# Reading a Binder Interface on Mitochondrial Transcription Factor A

The target is mitochondrial transcription factor A (TFAM) from Choanephoraceae, a protein that packages mitochondrial DNA and helps start its transcription. The chain modelled here may be only one domain of it.

Target sequence: MSLIRSLGSLTIQTRSYIPARSLHPKKFVSILSDVPTKPTSAWQFYLTENINNFKGSNGKVDLKVATQQLSQQWKSMSEHEKKPFVNRYESDLKAHYEALNKVMTNTTSKQFVEENKLRKKYNLPQLRDPKRPKRPKGAFLLFVEELRTKKDPIVSSGPITEQMVKASEKFKNLSSGERDIINQKAAAELAEYKAAMQQYLNQLKA

The site has two characters. One part is a greasy helical surface that includes the target's F140, L141, V144, M164, V165 and F171. Beside it runs a loop rich in positive charge, with the target's R128, R132, K134, R135 and K137. A good partner has to satisfy both.

The binder is an 82-residue minibinder built from three helices. Its second helix and the loop before it lie along much of this site, and its third helix and C-terminal tail cover the rest.

Starting binder sequence: MKLFDEFYDDEMEPWMELYQEDFDKQFKEMVKKVDKELKKKGLGGKLGRRLRRRLVRRVRRRLMRKFRRQMRKMMKEFYPEW

This is the structural model for those sequences.
Amino acid sequence: MSLIRSLGSLTIQTRSYIPARSLHPKKFVSILSDVPTKPTSAWQFYLTENINNFKGSNGKVDLKVATQQLSQQWKSMSEHEKKPFVNRYESDLKAHYEALNKVMTNTTSKQFVEENKLRKKYNLPQLRDPKRPKRPKGAFLLFVEELRTKKDPIVSSGPITEQMVKASEKFKNLSSGERDIINQKAAAELAEYKAAMQQYLNQLKA
Amino acid sequence: MKLFDEFYDDEMEPWMELYQEDFDKQFKEMVKKVDKELKKKGLGGKLGRRLRRRLVRRVRRRLMRKFRRQMRKMMKEFYPEW
Repeated sequence: MSLIRSLGSLTIQTRSYIPARSLHPKKFVSILSDVPTKPTSAWQFYLTENINNFKGSNGKVDLKVATQQLSQQWKSMSEHEKKPFVNRYESDLKAHYEALNKVMTNTTSKQFVEENKLRKKYNLPQLRDPKRPKRPKGAFLLFVEELRTKKDPIVSSGPITEQMVKASEKFKNLSSGERDIINQKAAAELAEYKAAMQQYLNQLKA
Repeated sequence: MKLFDEFYDDEMEPWMELYQEDFDKQFKEMVKKVDKELKKKGLGGKLGRRLRRRLVRRVRRRLMRKFRRQMRKMMKEFYPEW
């Protein structure tokens, strides 16, 4: 059964909901300061700039009607007509990522450890410390990377899941010489990772 | 910071990088289908937006579990130490 079939049969019913305040766990508060919020979307800029066109005679805006009509207008607009709003969003998005990067690079590795301990208590995803060494690619992933560099047909198109099955079979059929070369590269990357990780862990003890 | 913004797993990081583009593509297509079904049922306004948020979240979570399952299977086969 596909998810699509489930969505096609969905029925909306009015339900009595338990109030949010009675079900909320204690609100998570990050110890990292000044994490920027995501910027306003291009659609939201369009909506905000045009919503007052739908003021009635009493000076009030029917938000449901305005949003519905503006949504239809937005959907029918050409890329050229959307361009000012899209450009504004893209500029704000770039500034957002630059600000986020500054926060992450200014955060110490000890702060990441403390933040991640807190996130674990709340079952939240861990944040990646930029200074933490990346886990290296093993032999198979290095082989897949080589296939992609050569633009081998088995990794050039189709779902990634099918690509990985085909790559796995090709990897298993490598000659011993071909496998030794890839294993040596993987071992070298693993050794570099281990040394970098030891240095990273040592700085946390200081 | 798109697909796995809420999720970081150090062991799966190189695998997540490999799967990122296809996950984004499949998620985008599934969201389009959610939007199409909501339009077909005439669900707009506040209730429709709230239902959309729930459906999109569910779709993302299900697709994540599907991809994580395959990545873990491949890791067990090719990364015996974990």

Every structure and every verdict below is computed; nothing here has been measured in a lab. Each mutant is compared with the working design, which is replaced only when a mutant is predicted to bind better.

## The tryptophan on helix 2

Q: Does the W15A substitution tend to improve or spoil binding to the target? In the starting design, the binder's W15 sits near the start of helix 2 and packs against the target's F140 and L141.

A: It is predicted to spoil it, so W15 stays. A15 only grazes the target's L141. The modelled pose also shifts, and the binder's E17 loses its salt bridge to the target's K134. Probably alanine is simply too small to replace a broad aromatic surface here.

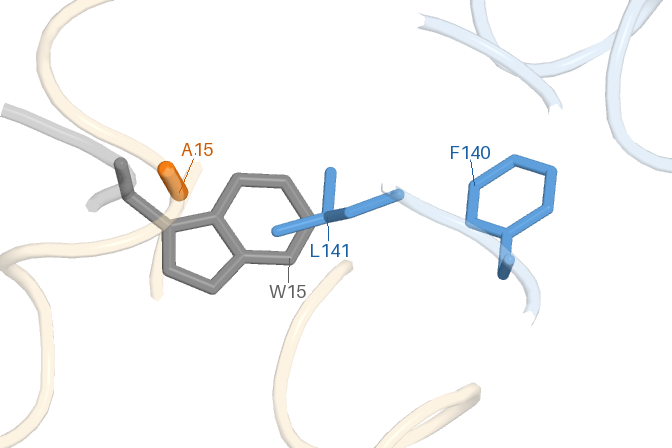
W15A in close-up, with the old side chain in gray, the new one in orange and the target's F140 and L141 in blue. Each close-up shows one of several predicted models, with close polar atoms joined by dashes; the text counts only contacts that most of the models share.

## Helix 3 and the edge of helix 1

Q: Would the F7Q + F78L mutant bind the target better or worse than the working design? The binder's F7, on helix 1, brushes the target's P125. Its F78, at the end of helix 3, packs on the target's F140, S168 and F171.

A: Neither; the prediction is about the same, and the working design is kept. L78 holds on to all three of F78's contacts, while Q7 has no steady contact. Leucine is still greasy, which may be enough at position 78, though the two substitutions were not separated.

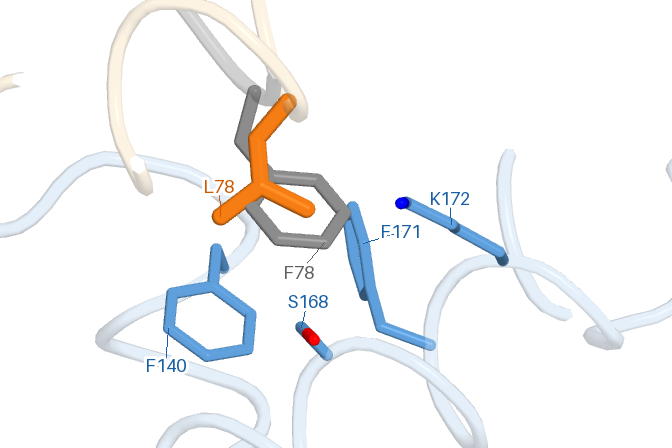
F78L in close-up, with the old binder laid onto the new pose and the target's F140, S168, F171 and K172 shown.

Q: Is the E6D + L55A mutant an improvement over the working design? The binder's E6, on helix 1, lies at the margin near the target's P125, and its L55, on helix 3, just reaches the target's L7.

A: No, it is predicted to be on par, and it isn't carried forward. D6 keeps the same light touch on P125, and A55 now packs on L7. E6D preserves the negative charge, and both positions sit at the rim, so a small effect is plausible.

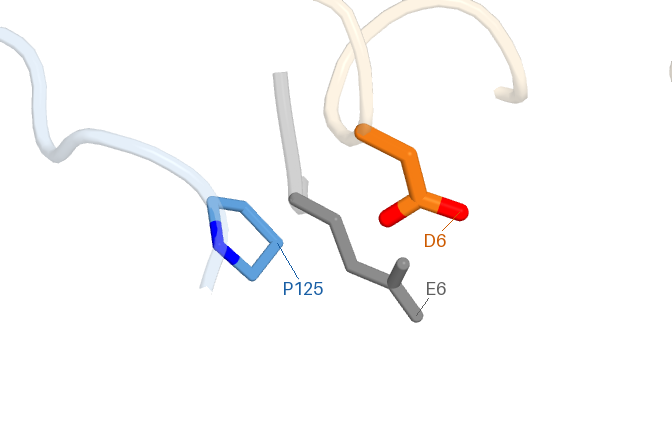
E6D in close-up, beside the target's P125.

## The middle of helix 2 and the loop before it

Q: True or false: the L18W mutant binds the target less tightly than the working design does. The binder's L18 packs on the target's V144 and M164, in the greasy part of the site.

A: False; binding is predicted to be roughly equal, and L18 stays. W18 reaches more of the target, adding L141, E145 and R148. But the pose shifts, and contacts are lost elsewhere, including the binder's E17 salt bridge to the target's K134. The larger side chain's gains may be offset by those losses.

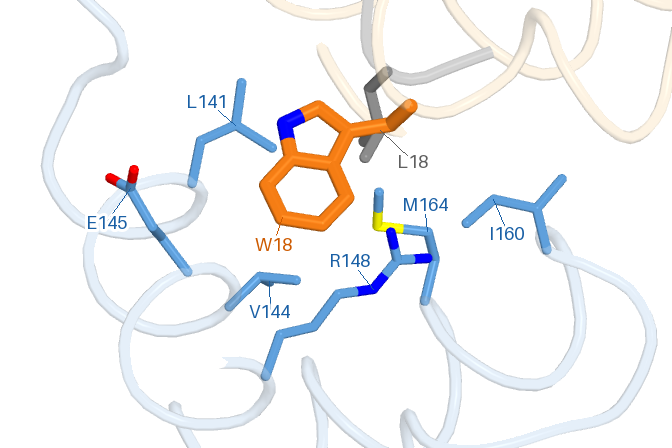
L18W in close-up, with the target's L141, V144, E145, R148, I160 and M164.

Q: Does D10P tend to improve or spoil binding? The binder's D10, in the loop before helix 2, forms a salt bridge with the target's R132.

A: It is predicted to improve it, and D10P joins the working design. P10 gives up the salt bridge but packs on R132. In the shifted pose, the binder's E11 gains a salt bridge with the target's R135, and Y8 now packs on the target's L127. Perhaps the neighbouring acid makes up for the lost charge.

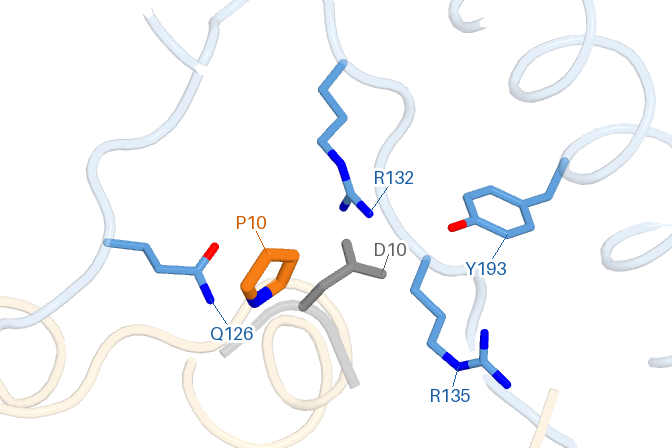
D10P in close-up, with the target's Q126, R132, R135 and Y193.

Q: With P10 in place, would the E11R mutant bind better or worse than the working design? The binder's E11 forms salt bridges with the target's R132 and R135 and also packs on R135.

A: Neither; it is predicted to come out about the same, and E11 is kept. R11 still packs on R135 but has no salt bridge. Elsewhere, the binder's P14 gains packing on the target's K137 and W15 on M164. Those gains may offset the lost charge pairing.

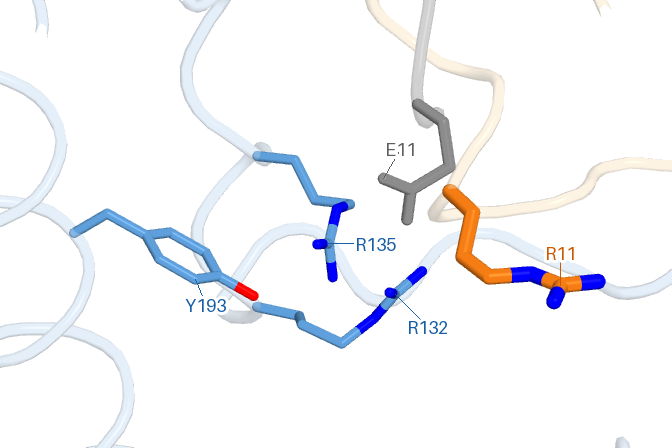
E11R in close-up, with the target's R132, R135 and Y193.

## The rim of helix 3 and a return to position 18

Q: Is the K66L mutant an improvement over the working design? The binder's K66, on helix 3, makes only a glancing contact with the target's T161.

A: No, the prediction puts it level, and K66 remains. L66 has no steady target contact. With so little contact to begin with, there was probably little to lose.

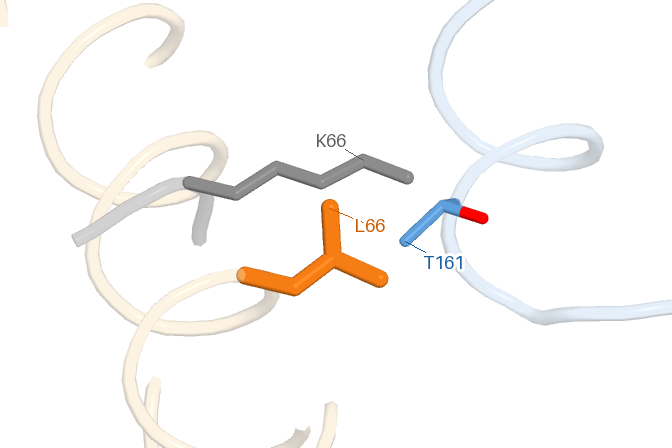
K66L in close-up, near the target's T161.

Q: True or false: the L18I mutant binds the target less tightly than the working design does. L18 now packs on the target's V144, R148 and M164.

A: False; it is predicted to bind more tightly, and L18I is carried forward. I18 packs on the target's E145, R148 and M164, and its backbone hydrogen-bonds to R148. The binder's E17 also gains a salt bridge with the target's K137. Isoleucine and leucine are equally greasy and alike in size, so the benefit may come from the shifted pose rather than from the side chain alone.

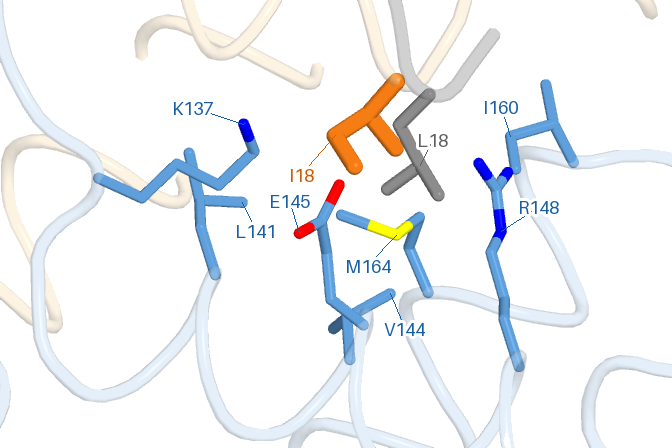
L18I in close-up, with the target's K137, L141, V144, E145, R148, I160 and M164.

## The C-terminal end

Q: Does the M71W + E81D pair tend to improve or spoil binding? The binder's M71, on helix 3, and E81, in the tail, both lack steady contact with the target.

A: The pair is predicted to improve it, and both substitutions enter the working design. Neither W71 nor D81 touches the target. The gains appear elsewhere: the binder's E11 forms a salt bridge with the target's R132, and Y79 packs on F140 and hydrogen-bonds to the backbone of K137. The effect looks indirect, and nothing shows which substitution matters.

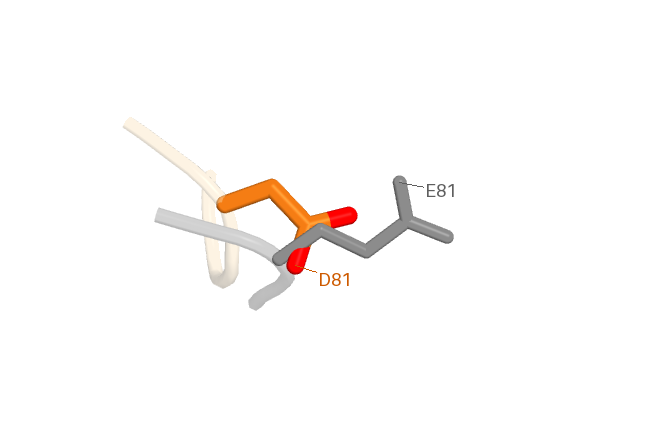
E81D in close-up, with no target residue close enough to be drawn.

## The greasy face of helix 2

Q: Would the I18T mutant bind the target better or worse than the working design? I18 now packs on the target's L141, V144, R148 and M164, and its backbone hydrogen-bonds to R148.

A: Worse, according to the prediction, so I18 stays. T18 keeps the backbone bond and the packing on L141 but loses its packing on V144, R148 and M164. Threonine is more polar than isoleucine, a likely handicap against greasy neighbours.

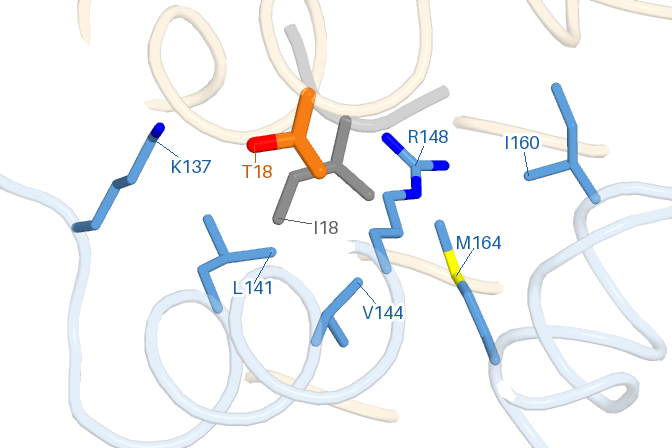
I18T in close-up, with the target's K137, L141, V144, R148, I160 and M164.

Q: Is the Y19F + M74Y mutant an improvement over the working design? The binder's Y19, on helix 2, packs on the target's I160 and M164. Its M74, on helix 3, packs on F140, M164 and V165.

A: No, it is predicted to be a large step backward, and neither substitution is kept. F19 keeps its contacts and adds R148. Y74 keeps F140 and M164 and hydrogen-bonds to the backbone of V165. The damage shows elsewhere: the binder's W15 loses F140, I18 loses V144 and E11 loses its salt bridge to R132. The two substitutions can't be told apart here.

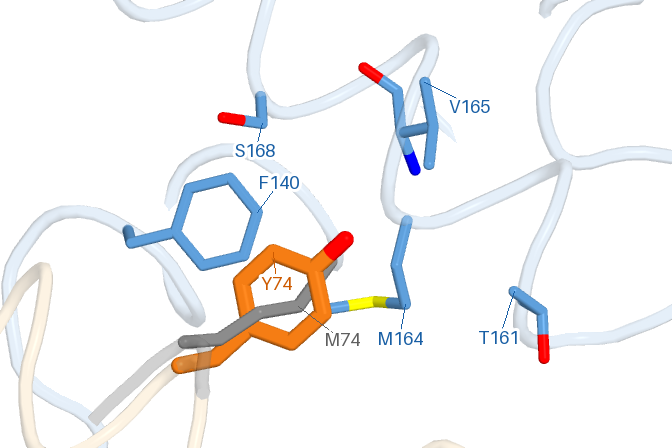
M74Y in close-up, with the target's F140, T161, M164, V165 and S168.

## The acidic loop and its surroundings

Q: True or false: the E6D + E11R mutant binds less tightly than the working design. The binder's E6 grazes the target's P125, while E11 holds salt bridges to R132 and R135.

A: True; it is predicted to bind far less tightly, and it is set aside. D6 has no steady contact, and R11 packs on R135 without a salt bridge. The binder's Y8 also loses the target's Q126 and L127. Placing a positive side chain beside two arginines is a likely problem, but this pair alone can't assign the blame.

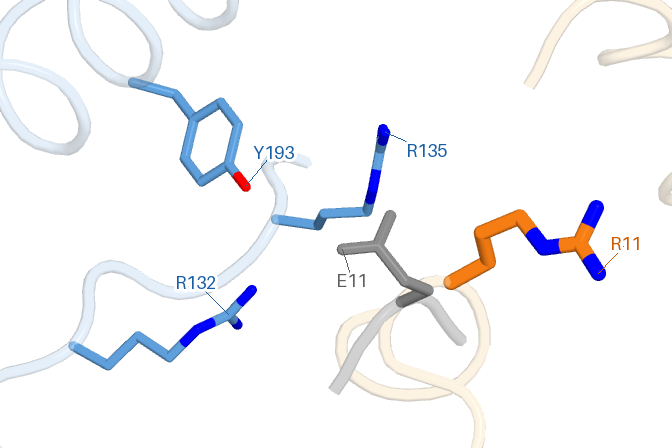
E11R in close-up, from the mutant that also carries E6D, with the target's R132, R135 and Y193.

Q: Does the Q26I + R54H pair tend to improve or spoil binding? The binder's Q26, on helix 2, skims the target's P159, and R54, on helix 3, has no steady contact.

A: It is predicted to spoil it badly, and the working design stands. I26 merely brushes the target's I160, and H54 touches nothing steadily. The pose shifts, and the binder's E11, W15 and I18 each lose a contact. The direct contacts at the two changed positions don't explain so large a drop.

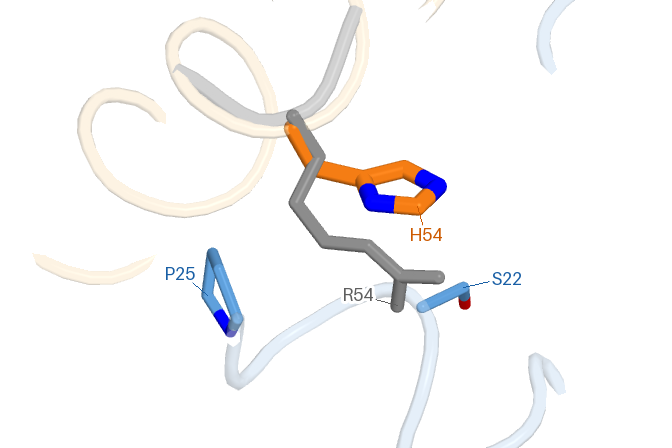
R54H in close-up, with the old binder laid onto the new pose and the target's S22 and P25 shown.

Q: Would E11R alone bind better or worse than the working design? E11 still bridges to the target's R132 and R135.

A: Far worse, by prediction, so E11 is retained. R11 again packs on R135 with no salt bridge, and the binder's P10 loses its packing on R132. This mutant shows that E11R is damaging without E6D. The same substitution looked neutral before L18I, M71W and E81D arrived, so its cost depends on the surrounding design.

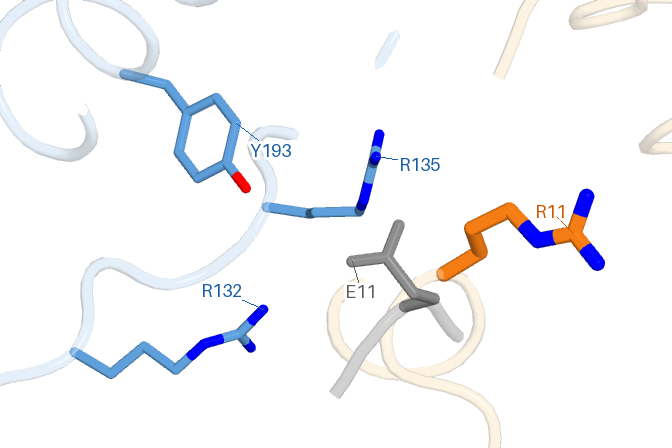
E11R in close-up as a single substitution, with the target's R132, R135 and Y193.

Q: Is the F23L mutant an improvement over the working design? The binder's F23, on helix 2, has no steady target contact.

A: No, it is predicted to be on par, and F23 stays. L23 packs on the target's I160, but the binder's F67 loses its packing on I160 and T161. The trade appears roughly even.

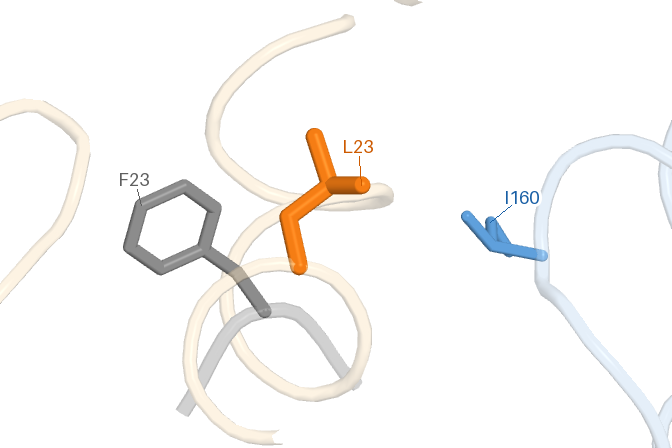
F23L in close-up, beside the target's I160.

Q: True or false: the Y8Q mutant binds the target less tightly than the working design does. The binder's Y8, in the loop before helix 2, packs on the target's Q126, L127 and R128.

A: True; the prediction is far weaker binding, and Y8 is kept. Q8 only skims Q126. The binder's E11 also loses its bridge to R132, and E17 its bridge to K134. Glutamine lacks the aromatic ring that probably covers this stretch of the target.

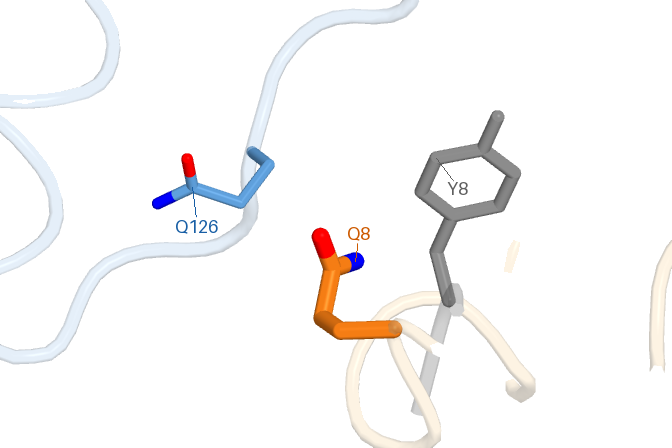
Y8Q in close-up, with the old binder laid onto the new pose and the target's Q126 shown.

## The overall best, and what this target wants

The overall best is the working design with D10P, L18I, M71W and E81D, predicted to bind far better than the starting design.

Final binder sequence: MKLFDEFYDPEMEPWMEIYQEDFDKQFKEMVKKVDKELKKKGLGGKLGRRLRRRLVRRVRRRLMRKFRRQWRKMMKEFYPDW

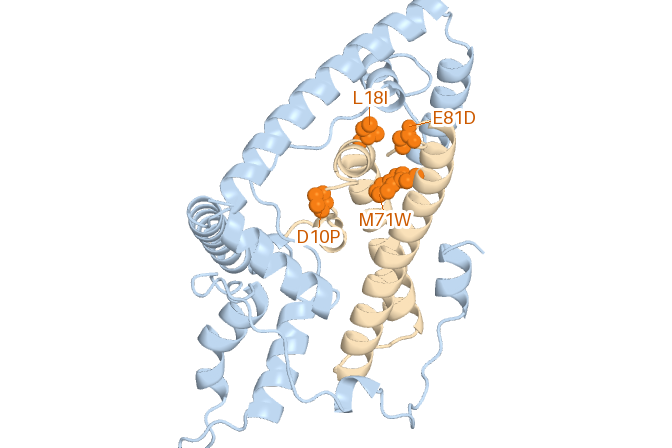
The whole final complex, with the target in pale blue, the binder in pale orange and the side chains that differ from the start as orange spheres.

The predictions favor a binder that is aromatic and greasy where it meets the target's helices, and acidic where it meets the basic loop. Position 15 wants a large aromatic: tryptophan covers F140, L141 and M164, and alanine does not. Position 18 wants a greasy side chain. Isoleucine is the best of those tried, tryptophan merely matched leucine, and threonine fell behind isoleucine. Position 8 favors tyrosine over glutamine, against Q126, L127 and R128.

Along the basic loop, glutamate at position 11 is the safer choice. Arginine there was neutral in an earlier background but very costly in the later one. Proline beat aspartate at position 10, so not every loop position needs its own charge. The binder's E13, E17 and E77 also form salt bridges in the final model, to the target's R128, K134 and K172, but none of them was tested by substitution.

Some lessons stay open. M71W + E81D helped without touching the target, while Y19F + M74Y and Q26I + R54H hurt badly, and no single substitution in those pairs can be credited or blamed. The rim is more forgiving: K66L and F23L changed little. What to avoid, on these predictions, is shrinking W15, making position 18 more polar, removing the ring at Y8, or putting positive charge at position 11 of the final design.